# Editing an antibody Fv against a Sphingopyxis DUF2285 protein

The starting design is an antibody Fv seated on a mostly helical surface of a DUF2285 domain-containing protein from Sphingopyxis. All structures and binding effects here are predicted, not measured, and may be mistaken.

Target: MPTKSHLNIPPLVAPSAPAGDALTDYDRSQILTYARLLDAERDGFDWIEAATDILLLDIEVDMAAAKRCWQSHLDRAHWFVDGGFAA

Starting design: VH: EVQLVQSGAEVKKPGSSVKVSCKASGGISLFARDSWVRQAPGQGLEWMGGILWIFGFPNYAQKFQGRVTITADESTSTAYMELSSLRSEDTAVYYCARDWTLSFKKDGDDESWGQGTLVTVSS VL: NFMLTQPHSVSESPGKTVTISCTRSSGRIGNHYVYWYQQRPGSAPTTVIYRDTKRPSGVPDRFSGSIDSSSNSASLTISGLKTEDEADYYCQSQDKNLFKAVFGGGTKLTVL

The two are predicted to dock like this:
Amino acid sequence: MPTKSHLNIPPLVAPSAPAGDALTDYDRSQILTYARLLDAERDGFDWIEAATDILLLDIEVDMAAAKRCWQSHLDRAHWFVDGGFAA
Amino acid sequence: EVQLVQSGAEVKKPGSSVKVSCKASGGISLFARDSWVRQAPGQGLEWMGGILWIFGFPNYAQKFQGRVTITADESTSTAYMELSSLRSEDTAVYYCARDWTLSFKKDGDDESWGQGTLVTVSS
Amino acid sequence: NFMLTQPHSVSESPGKTVTISCTRSSGRIGNHYVYWYQQRPGSAPTTVIYRDTKRPSGVPDRFSGSIDSSSNSASLTISGLKTEDEADYYCQSQDKNLFKAVFGGGTKLTVL
């Protein structure tokens, strides 16, 4: 039986985004994610919609962990806007 | 509707560089992504790289890493692609494209392509 | 790295239906977005399908995109073929997380 691709998708994101001052390989792999989180924030979307639809998190499994994951990635996205990666 | 207008055709010698511009008619959008794609005569489309306007962050296909530089000038709503160390096989039409795939929950129907820029590399 | 394989050419009569395949050589096709582009001779490409199945404004609903996990492929289906559909068609895979893309080799559609 073929499986639908979304049924076998590995986790899109780490539980928490990097917090240091250096650009990481993880950051390079998530640059589109960071941009989408900022777009959703600008447009006033609820964090649950962003976590579910951008980060592909299952809110019902652990809402507190999902909120921490969303917040850390949004903070990292703001670090990019502030030019943190550009020395 | 955004229109992308590219700079005119160029004839270049091997070993030189070319810089193609791509100007957006509707001003800038920070949440747009610009891509650069080329097509050699009789060949298919080849993705070269792109840039995210909100970060000024470029990404390049491995084949072009080290020879291509993609930049964006927010003040003029213009993106640039520069290809160095030109060879005869770099003869192609170079396209810019802009899309809104970054936009959360917006329809993605604003993808636009420039008219193309012929770059001829001849000895 | 991976390749997207398309048939070199397909042909079909006006009013009929054609399907153009796009098979991914490694990694799962459903883990990435698939785009389809139409290119008429002498013109820039235009998008006919984005994000696997969606149509831009102005693209007729006789164009449709689909994903088949079992064959690791995407398909562009054009029903009610018209002579103006004669063009080259390219699939493209765009990474959902990375800002990178890869084109298929292209398919020439002839409407006889």
């Amino acid at each position: 039986m073929p499986t639908k691709s979304h049924l076998n998708i590995p986790p899109l994101v780490a539980p928490s985004a990097p917090a240091g001052d250096a650009l990481t390989d993880y950051d390079r792999s998530q640059i589109l994610t960071y941009a989408r989180l900022l777009d959703a924030e600008r447009d006033g979307f609820d964090w649950i919609e962003a976590a579910t639809d951008i980060l592909l998190l299952d809110i019902e499994v652990d809402m507190a962990a999902a909120k921490r994951c969303w917040q850390s990635h949004l903070d990292r996205a703001h670090w990019f806007v502030d030019g943190g990666f550009a020395a | 509707e955004v229109q992308l207008v590219q700079s005119g055709a160029e004839v270049k010698k091997p070993g030189s560089s070319v810089k193609v511009s791509c100007k957006a008619s509707g001003g800038i959008s920070l949440f747009a992504r610009d891509s650069w794609v080329r097509q050699a005569p009789g060949q298919g489309l080849e993705w070269m790289g792109g840039i995210l306007w909100i970060f000024g962050f470029p990404n390049y296909a491995q084949k072009f890493q080290g020879r291509v530089t993609i930049t964006a000038d927010e003040s003029t709503s213009t993106a640039y692609m520069e290809l160095s160390s030109l060879r005869s096989e770099d003869t192609a039409v170079y396209y810019c494209a802009r899309d809104w795939t970054l936009s959360f929950k917006k329809d993605g129907d604003d993808e636009s392509w420039g008219q193309g820029t012929l770059v001829t590399v001849s000895s | 790295n991976f390749m997207l394989t398309q048939p070199h050419s397909v042909s079909e009569s006006p009013g009929k239906t054609v399907t153009i395949s796009c098979t991914r050589s490694s990694g799962r096709i459903g883990n990435h977005y698939v785009y389809w582009y139409q290119q008429r001779p002498g013109s820039a490409p235009t998008t006919v399908i984005y994000r696997d199945t969606k149509r831009p404004s102005g693209v007729p609903d006789r164009f449709s995109g689909s994903i088949d996990s079992s064959s690791n492929s995407a398909s562009l289906t054009i029903s009610g073929l018209k002579t103006e559909d004669e063009a080259d068609y390219y699939c493209q895979s765009q990474d959902k997380n990375l800002f990178k893309a890869v084109f298929g080799g292209g398919t020439k559609l002839t409407v006889l």

Numbering is sequential along each chain. H: and L: mark the binder's heavy and light chains, and unprefixed residues are the target's. CDR-H2 covers a hydrophobic patch around Ile31, Leu38 and Phe80, CDR-H3 reaches Phe45, and CDR-L3 lies beside Ser29 and Leu32. Each step edits the parent, the best design so far.

## Step 1: H:Ile54→Tyr, L:Arg28→His, L:Asn31→Leu

H:Ile54 rests on Leu38 and Val81, L:Arg28 hydrogen-bonds to the Asn8 backbone, and L:Asn31 has no stable contact. Checked in silico, the edits look like a downgrade. No reliable pose emerges, though tyrosine may be too bulky at H:54.

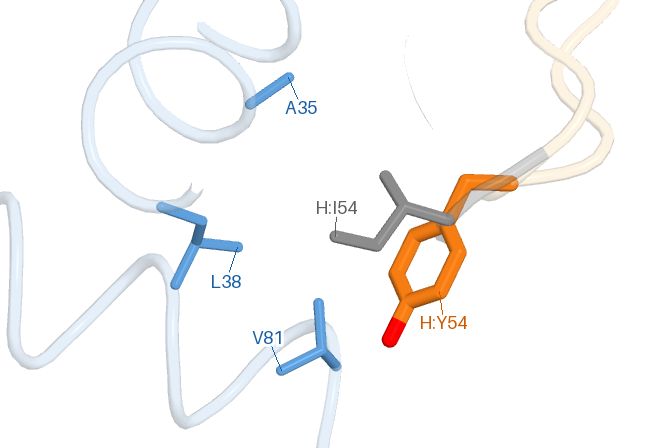
H:Ile54→Tyr beside Ala35, Leu38 and Val81, with the old side chain gray, the new orange and target residues blue. Throughout, dashed lines are the polar contacts of just the one model drawn; the description keeps to bonds found in a majority of the models.

## Step 2: H:Phe57→Tyr, H:Lys105→Thr, L:Arg28→Tyr, L:Asn31→Phe

H:Phe57 touches Leu23, Ile31 and Phe85, while H:Lys105 meets Phe45 and forms salt bridges with Glu49 and Asp53. Both light-chain positions change again. This variant is predicted to bind more weakly than the parent. Its placement is uncertain, but threonine cannot keep those salt bridges, which may contribute.

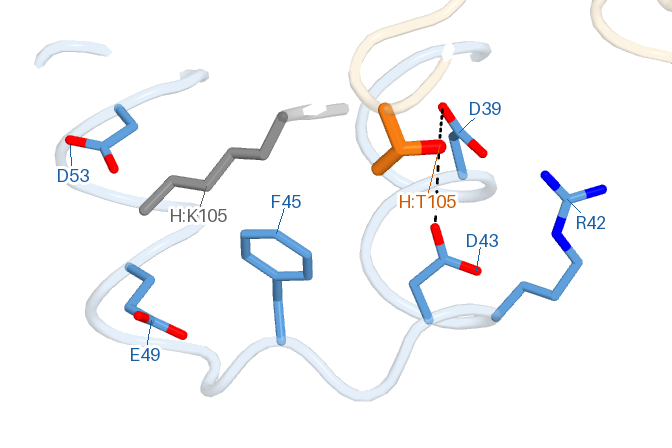
H:Lys105→Thr near Phe45, Glu49 and Asp53.

## Step 3: H:Gly56→Asn, H:Phe104→Ile, H:Asp107→Tyr, L:Asn31→Tyr

Of these residues, only H:Phe104 has stable contacts, touching Ala40, Phe45, Asp53 and Ile54 and making a backbone hydrogen bond to Asp39. The edits strengthen predicted binding and are carried forward. H:Ile104 sits against Arg36, Phe45 and Ile54, L:Tyr31 reaches Pro10, and H:Phe57 gains Phe80. The new packing probably helps, although no edit is isolated.

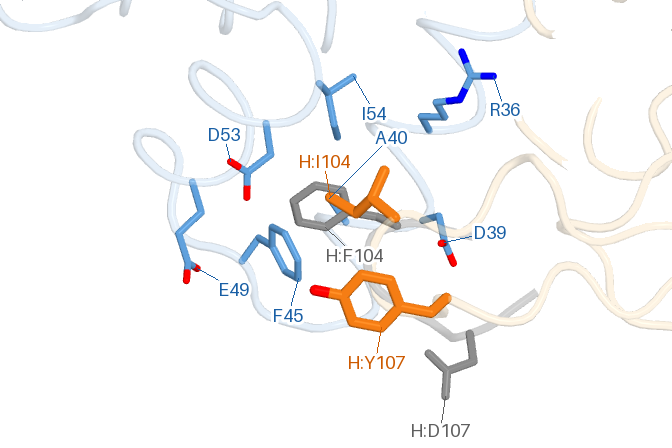
H:Phe104→Ile and H:Asp107→Tyr with Arg36, Phe45 and Ile54.

## Step 4: H:Thr101→Pro, L:Tyr33→Asp, L:Asn97→Trp

H:Thr101 and L:Tyr33 graze Arg36. In the new parent, L:Asn97 touches Leu12, hydrogen-bonds to Gln30 and Thr33, and pairs backbones with Ile31 and Leu32. The computed result is a large downgrade. No dependable pose forms; tryptophan may disrupt the polar network, or proline may distort CDR-H3.

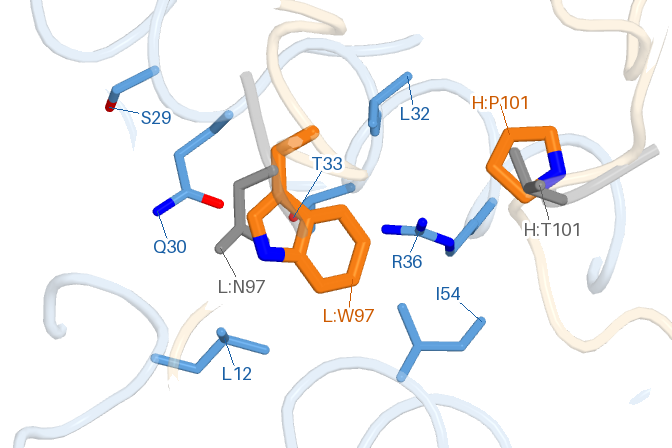
L:Asn97→Trp and H:Thr101→Pro overlaid on the parent's pose, with Gln30, Thr33 and Arg36.

## Step 5: H:Phe55→Lys, H:Ser103→Thr, L:Tyr31→Met

H:Phe55 nestles among Ile31, Tyr34, Ala35, Leu38, Phe80 and Val81. H:Ser103 skims Asp39, and L:Tyr31 touches Pro10. The variant is expected to bind far more weakly than the parent. Its pose is unresolved, and burying a charge in the hydrophobic pocket is a likely cost.

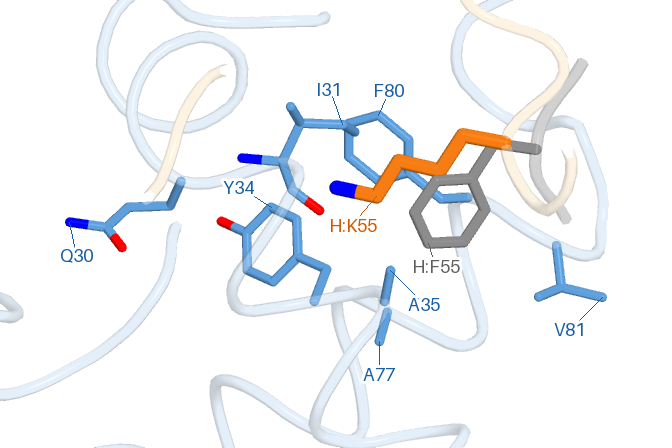
H:Phe55→Lys overlaid on the parent's pose, with Ile31, Tyr34 and Phe80.

## Step 6: H:Phe57→Ile, H:Thr101→Val, H:Leu102→Val, L:Leu98→Val

H:Phe57 covers Leu23, Ile31, Phe80 and Phe85, and H:Thr101 grazes Arg36. H:Leu102 meets Leu32 and Ala35, while L:Leu98 pairs backbones with Ser29. The edits greatly weaken modelled binding. No clear pose remains, perhaps because shorter side chains leave hydrophobic gaps.

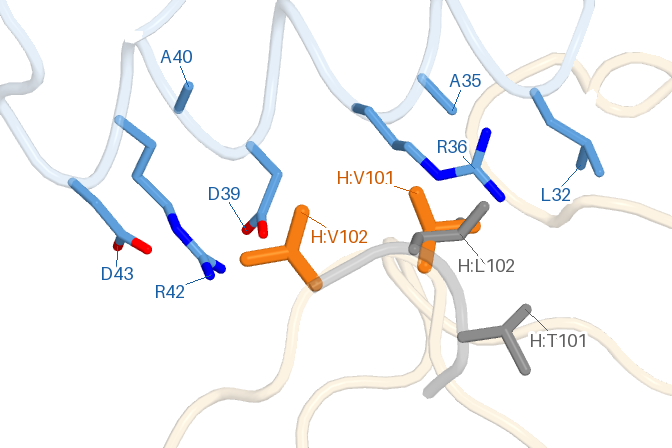
H:Leu102→Val and H:Thr101→Val overlaid on the parent's pose, with Leu32, Ala35 and Arg36.

## Step 7: H:Phe31→Met, H:Phe55→Ile, H:Ser103→Tyr, L:Asn97→Arg

H:Phe31 lies against Leu38, Asp39 and Arg42, H:Phe55 fills its pocket, H:Ser103 skims Asp39, and L:Asn97 bonds along Gln30 to Thr33. In silico, this looks like a major downgrade. The Fv adopts a different pose: H:Met31 meets Ile31, Phe80 and Phe85, H:Ile55 moves to Arg28, and H:Tyr103 brushes Val81. L:Arg97 reaches Asn8 and Pro10 but lies near Arg36, which probably repels it.

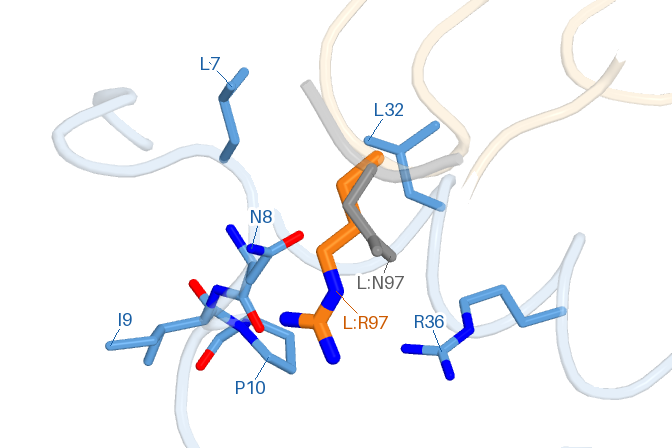
L:Asn97→Arg with Asn8, Pro10 and Arg36, the parent overlaid on the new pose.

## Step 8: L:Lys96→Gly, L:Phe99→Ile

The L:Lys96 backbone hydrogen-bonds to Arg36, and L:Phe99 rests on Leu32. Predicted binding is far weaker than the parent's. L:Gly96 loses contact, L:Ile99 only brushes Leu32, and neighbouring backbone bonds to Ser29 and Ile31 disappear. Glycine's flexibility or the missing ring may loosen CDR-L3, outweighing new CDR-H3 bonds to Asp39.

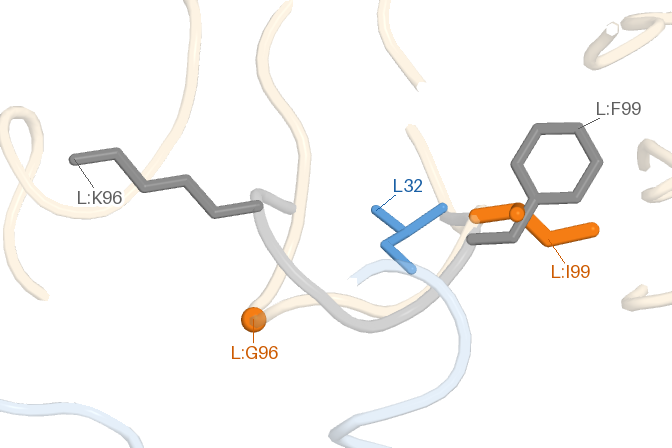
L:Lys96→Gly and L:Phe99→Ile with Leu32, the parent overlaid on the new pose.

## Step 9: H:Phe55→Trp, L:Asn97→Asp

H:Phe55 occupies the pocket by Tyr34, and L:Asn97 hydrogen-bonds to Gln30 and Thr33. Replacing them sharply weakens predicted binding. The pose is uncertain; tryptophan may overfill the pocket, and aspartate lacks asparagine's side-chain hydrogen-bond donor.

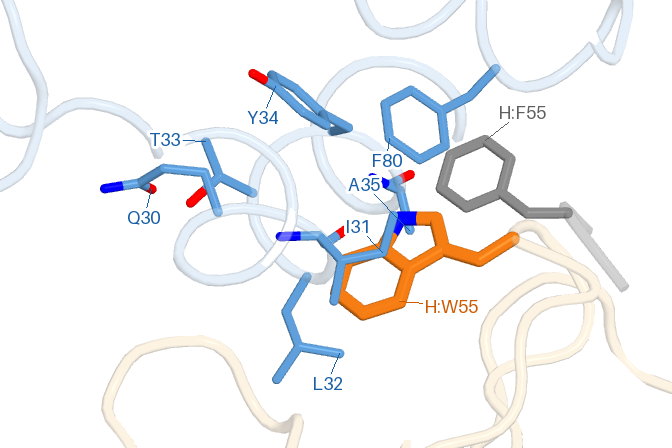
H:Phe55→Trp overlaid on the parent's pose, with Ile31, Tyr34 and Phe80.

## Step 10: H:Phe55→Tyr, H:Ile104→Arg

H:Phe55 sits in the same pocket, while H:Ile104 touches Arg36, Phe45 and Ile54. Checked computationally, the pair looks like a steep downgrade. No trustworthy pose results. A buried hydroxyl and a positive charge beside Arg36 are both plausible penalties.

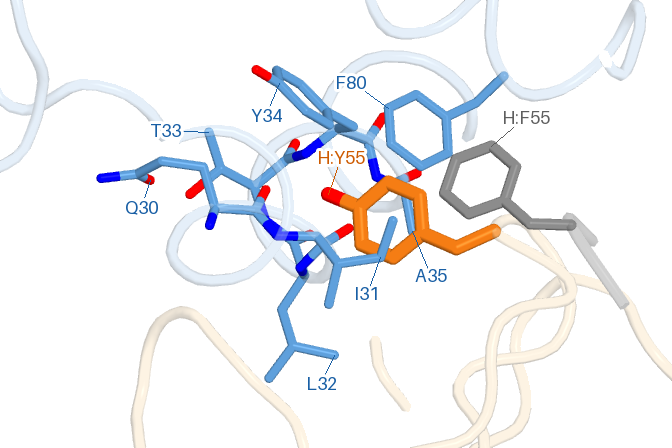
H:Phe55→Tyr overlaid on the parent's pose, with Tyr34, Ala35 and Phe80.

## Step 11: H:Leu52→Tyr, H:Ser103→Ile, L:Tyr31→Met, L:Asn97→Ser

H:Leu52 contacts Ile31 and Leu32, H:Ser103 skims Asp39, L:Tyr31 meets Pro10, and L:Asn97 holds its polar network. This variant is expected to bind much more weakly than the parent. It cannot be placed reliably; serine may fall short of asparagine's partners, or tyrosine may crowd Ile31.

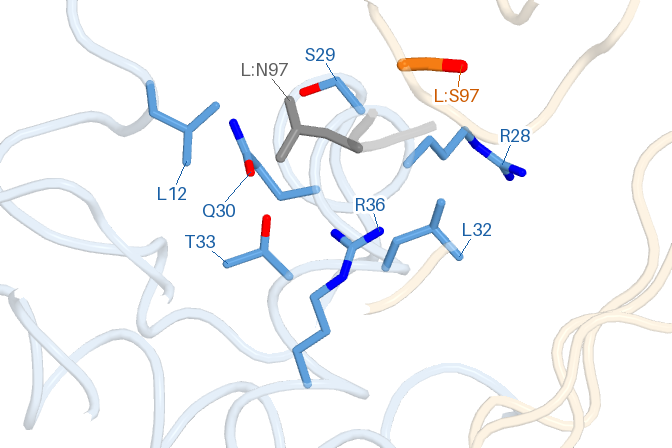
L:Asn97→Ser overlaid on the parent's pose, with Gln30, Leu32 and Thr33.

## Step 12: H:Phe31→Ser, L:Lys96→Gly, L:Phe99→Ile

The step 8 edits, at contacts with Arg36 and Leu32, return alongside removal of the H:Phe31 ring from Leu38, Asp39 and Arg42. Together they weaken modelled binding. The pose shifts, L:Gly96 again loses contact, and L:Ile99 grazes Ile31. H:Ser31 hydrogen-bonds to Asp39 and Arg42, which may explain why the loss is milder than in step 8.

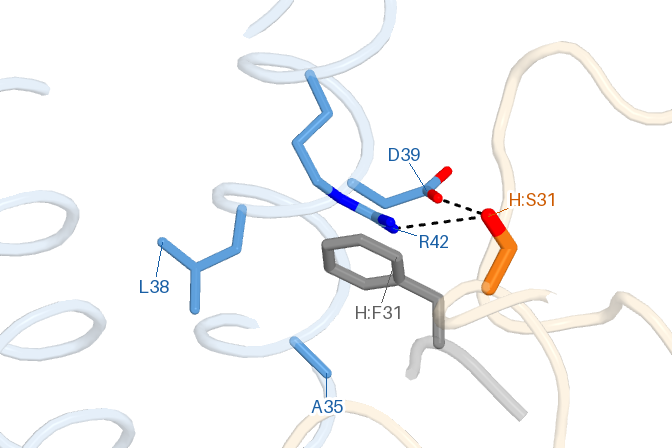
H:Phe31→Ser beside Leu38, Asp39 and Arg42.

## Step 13: L:Asp52→Asn, L:Leu98→Ser

L:Asp52 has no stable contact, while L:Leu98 touches Ser29 and pairs with its backbone. In silico, the edits look like a large upgrade, and both are kept. L:Ser98 retains the same interactions and L:Asn52 gains none, so the contacts do not explain the improvement. Removing a negative charge or a possibly exposed leucine might help.

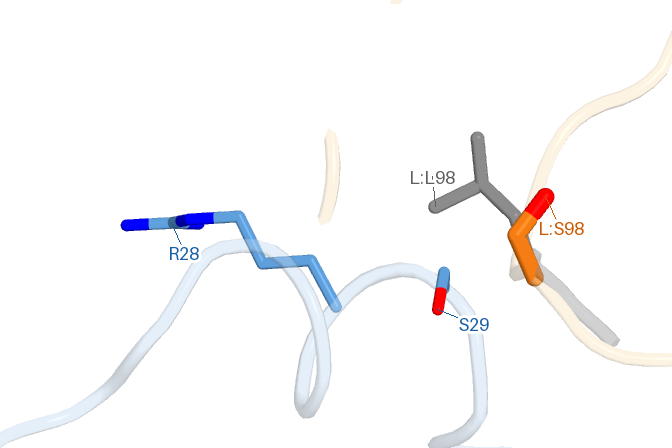
L:Leu98→Ser beside Arg28 and Ser29.

## Step 14: H:Thr101→Ile, H:Gly108→Leu, L:Lys96→Leu

H:Thr101 grazes Arg36, the L:Lys96 backbone bonds to it, and H:Gly108 has no lasting contact. The variant is predicted to bind more strongly and becomes the parent. L:Leu96 keeps its bond, the H:Ile101 backbone and L:Asn97 now also hydrogen-bond to Arg36, and H:Leu108 adds no contact. Fuller engagement of this arginine is the likely benefit.

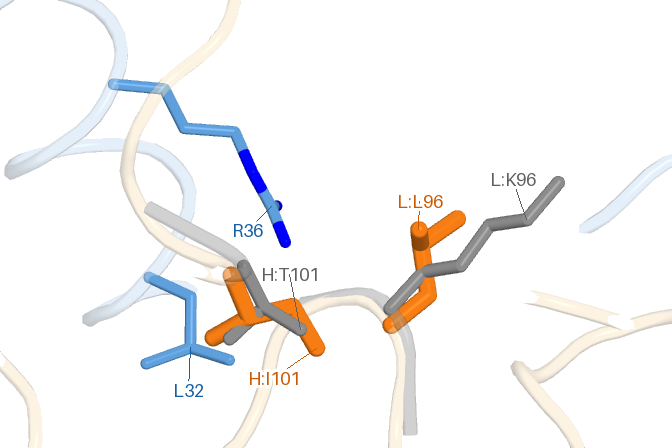
L:Lys96→Leu and H:Thr101→Ile with Leu32 and Arg36.

## Step 15: H:Phe55→Arg, H:Leu102→Val, L:Tyr31→Phe, L:Leu96→Ile

H:Phe55 fills its pocket, H:Leu102 touches Leu32 and Ala35, L:Tyr31 now spans Asn8 to Pro11, and L:Leu96 bonds to Arg36. The edits greatly weaken computed binding. No convincing pose appears; like lysine, arginine probably suits the nonpolar pocket poorly.

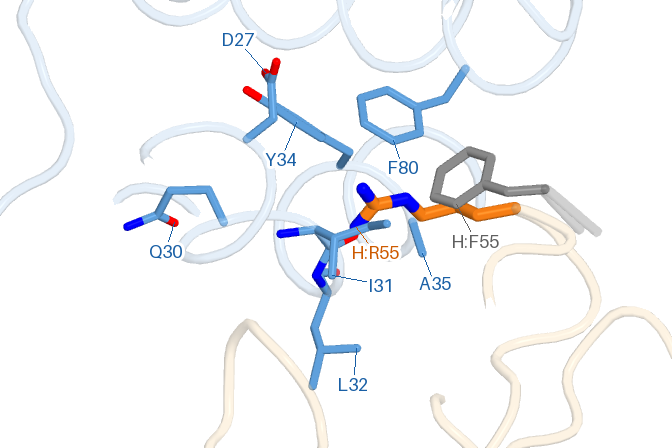
H:Phe55→Arg overlaid on the parent's pose, with Ile31, Tyr34 and Phe80.

## Step 16: H:Lys105→Asn, L:Asn97→Leu

H:Lys105 now rests on Asp43 and Phe45, while L:Asn97 hydrogen-bonds to Ile31, Leu32, Thr33 and Arg36. The prediction is a large downgrade. The pose shifts, H:Asn105 disengages, L:Leu97 touches only Leu12, and CDR-H3 loses contacts with Leu32 and Arg36. Losing the asparagine's network plausibly unseats both loops.

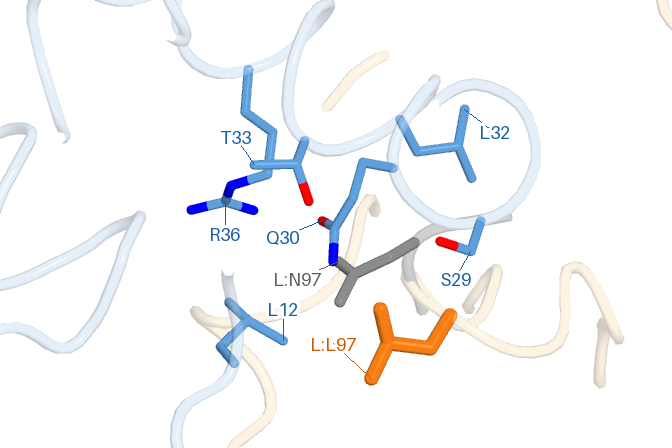
L:Asn97→Leu with Leu12, Thr33 and Arg36.

## The final design and what the target favors

The best design is that of step 14, which carries the edits of steps 3, 13 and 14. It is predicted to bind far more strongly than the start, with a confidently modelled interface.

Final design: VH: EVQLVQSGAEVKKPGSSVKVSCKASGGISLFARDSWVRQAPGQGLEWMGGILWIFNFPNYAQKFQGRVTITADESTSTAYMELSSLRSEDTAVYYCARDWILSIKKYLDDESWGQGTLVTVSS VL: NFMLTQPHSVSESPGKTVTISCTRSSGRIGYHYVYWYQQRPGSAPTTVIYRNTKRPSGVPDRFSGSIDSSSNSASLTISGLKTEDEADYYCQSQDLNSFKAVFGGGTKLTVL

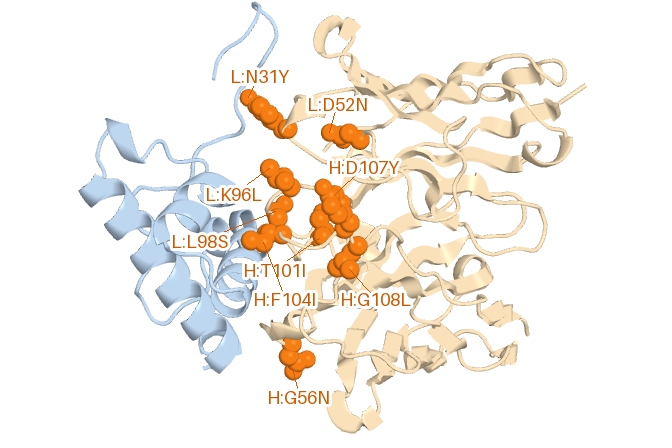
The final complex, with the target pale blue, the binder pale orange and the changed side chains as orange spheres.

The predictions favor a hydrophobic core with phenylalanine at H:55, in the pocket lined by Ile31, Tyr34 and Phe80, supported by H:Leu52, H:Phe57 and H:Leu102. At the edges, H:Ile104 suits the patch at Phe45 and Ile54, and L:Tyr31 suits the loop around Pro10.

They also favor a polar anchor. L:Asn97 and L:Ser98 hydrogen-bond along Ser29 to Thr33, while L:Asn97 and the backbones of H:Ile101 and L:Leu96 hold Arg36.

Every variant replacing H:Phe55 or L:Asn97 is predicted to bind far more weakly, although each carries other edits too. The predictions therefore favor keeping both, and avoiding charge or extra bulk in the pocket, shortened core side chains, new positive charge near Arg36, and glycine at L:96 combined with isoleucine at L:99.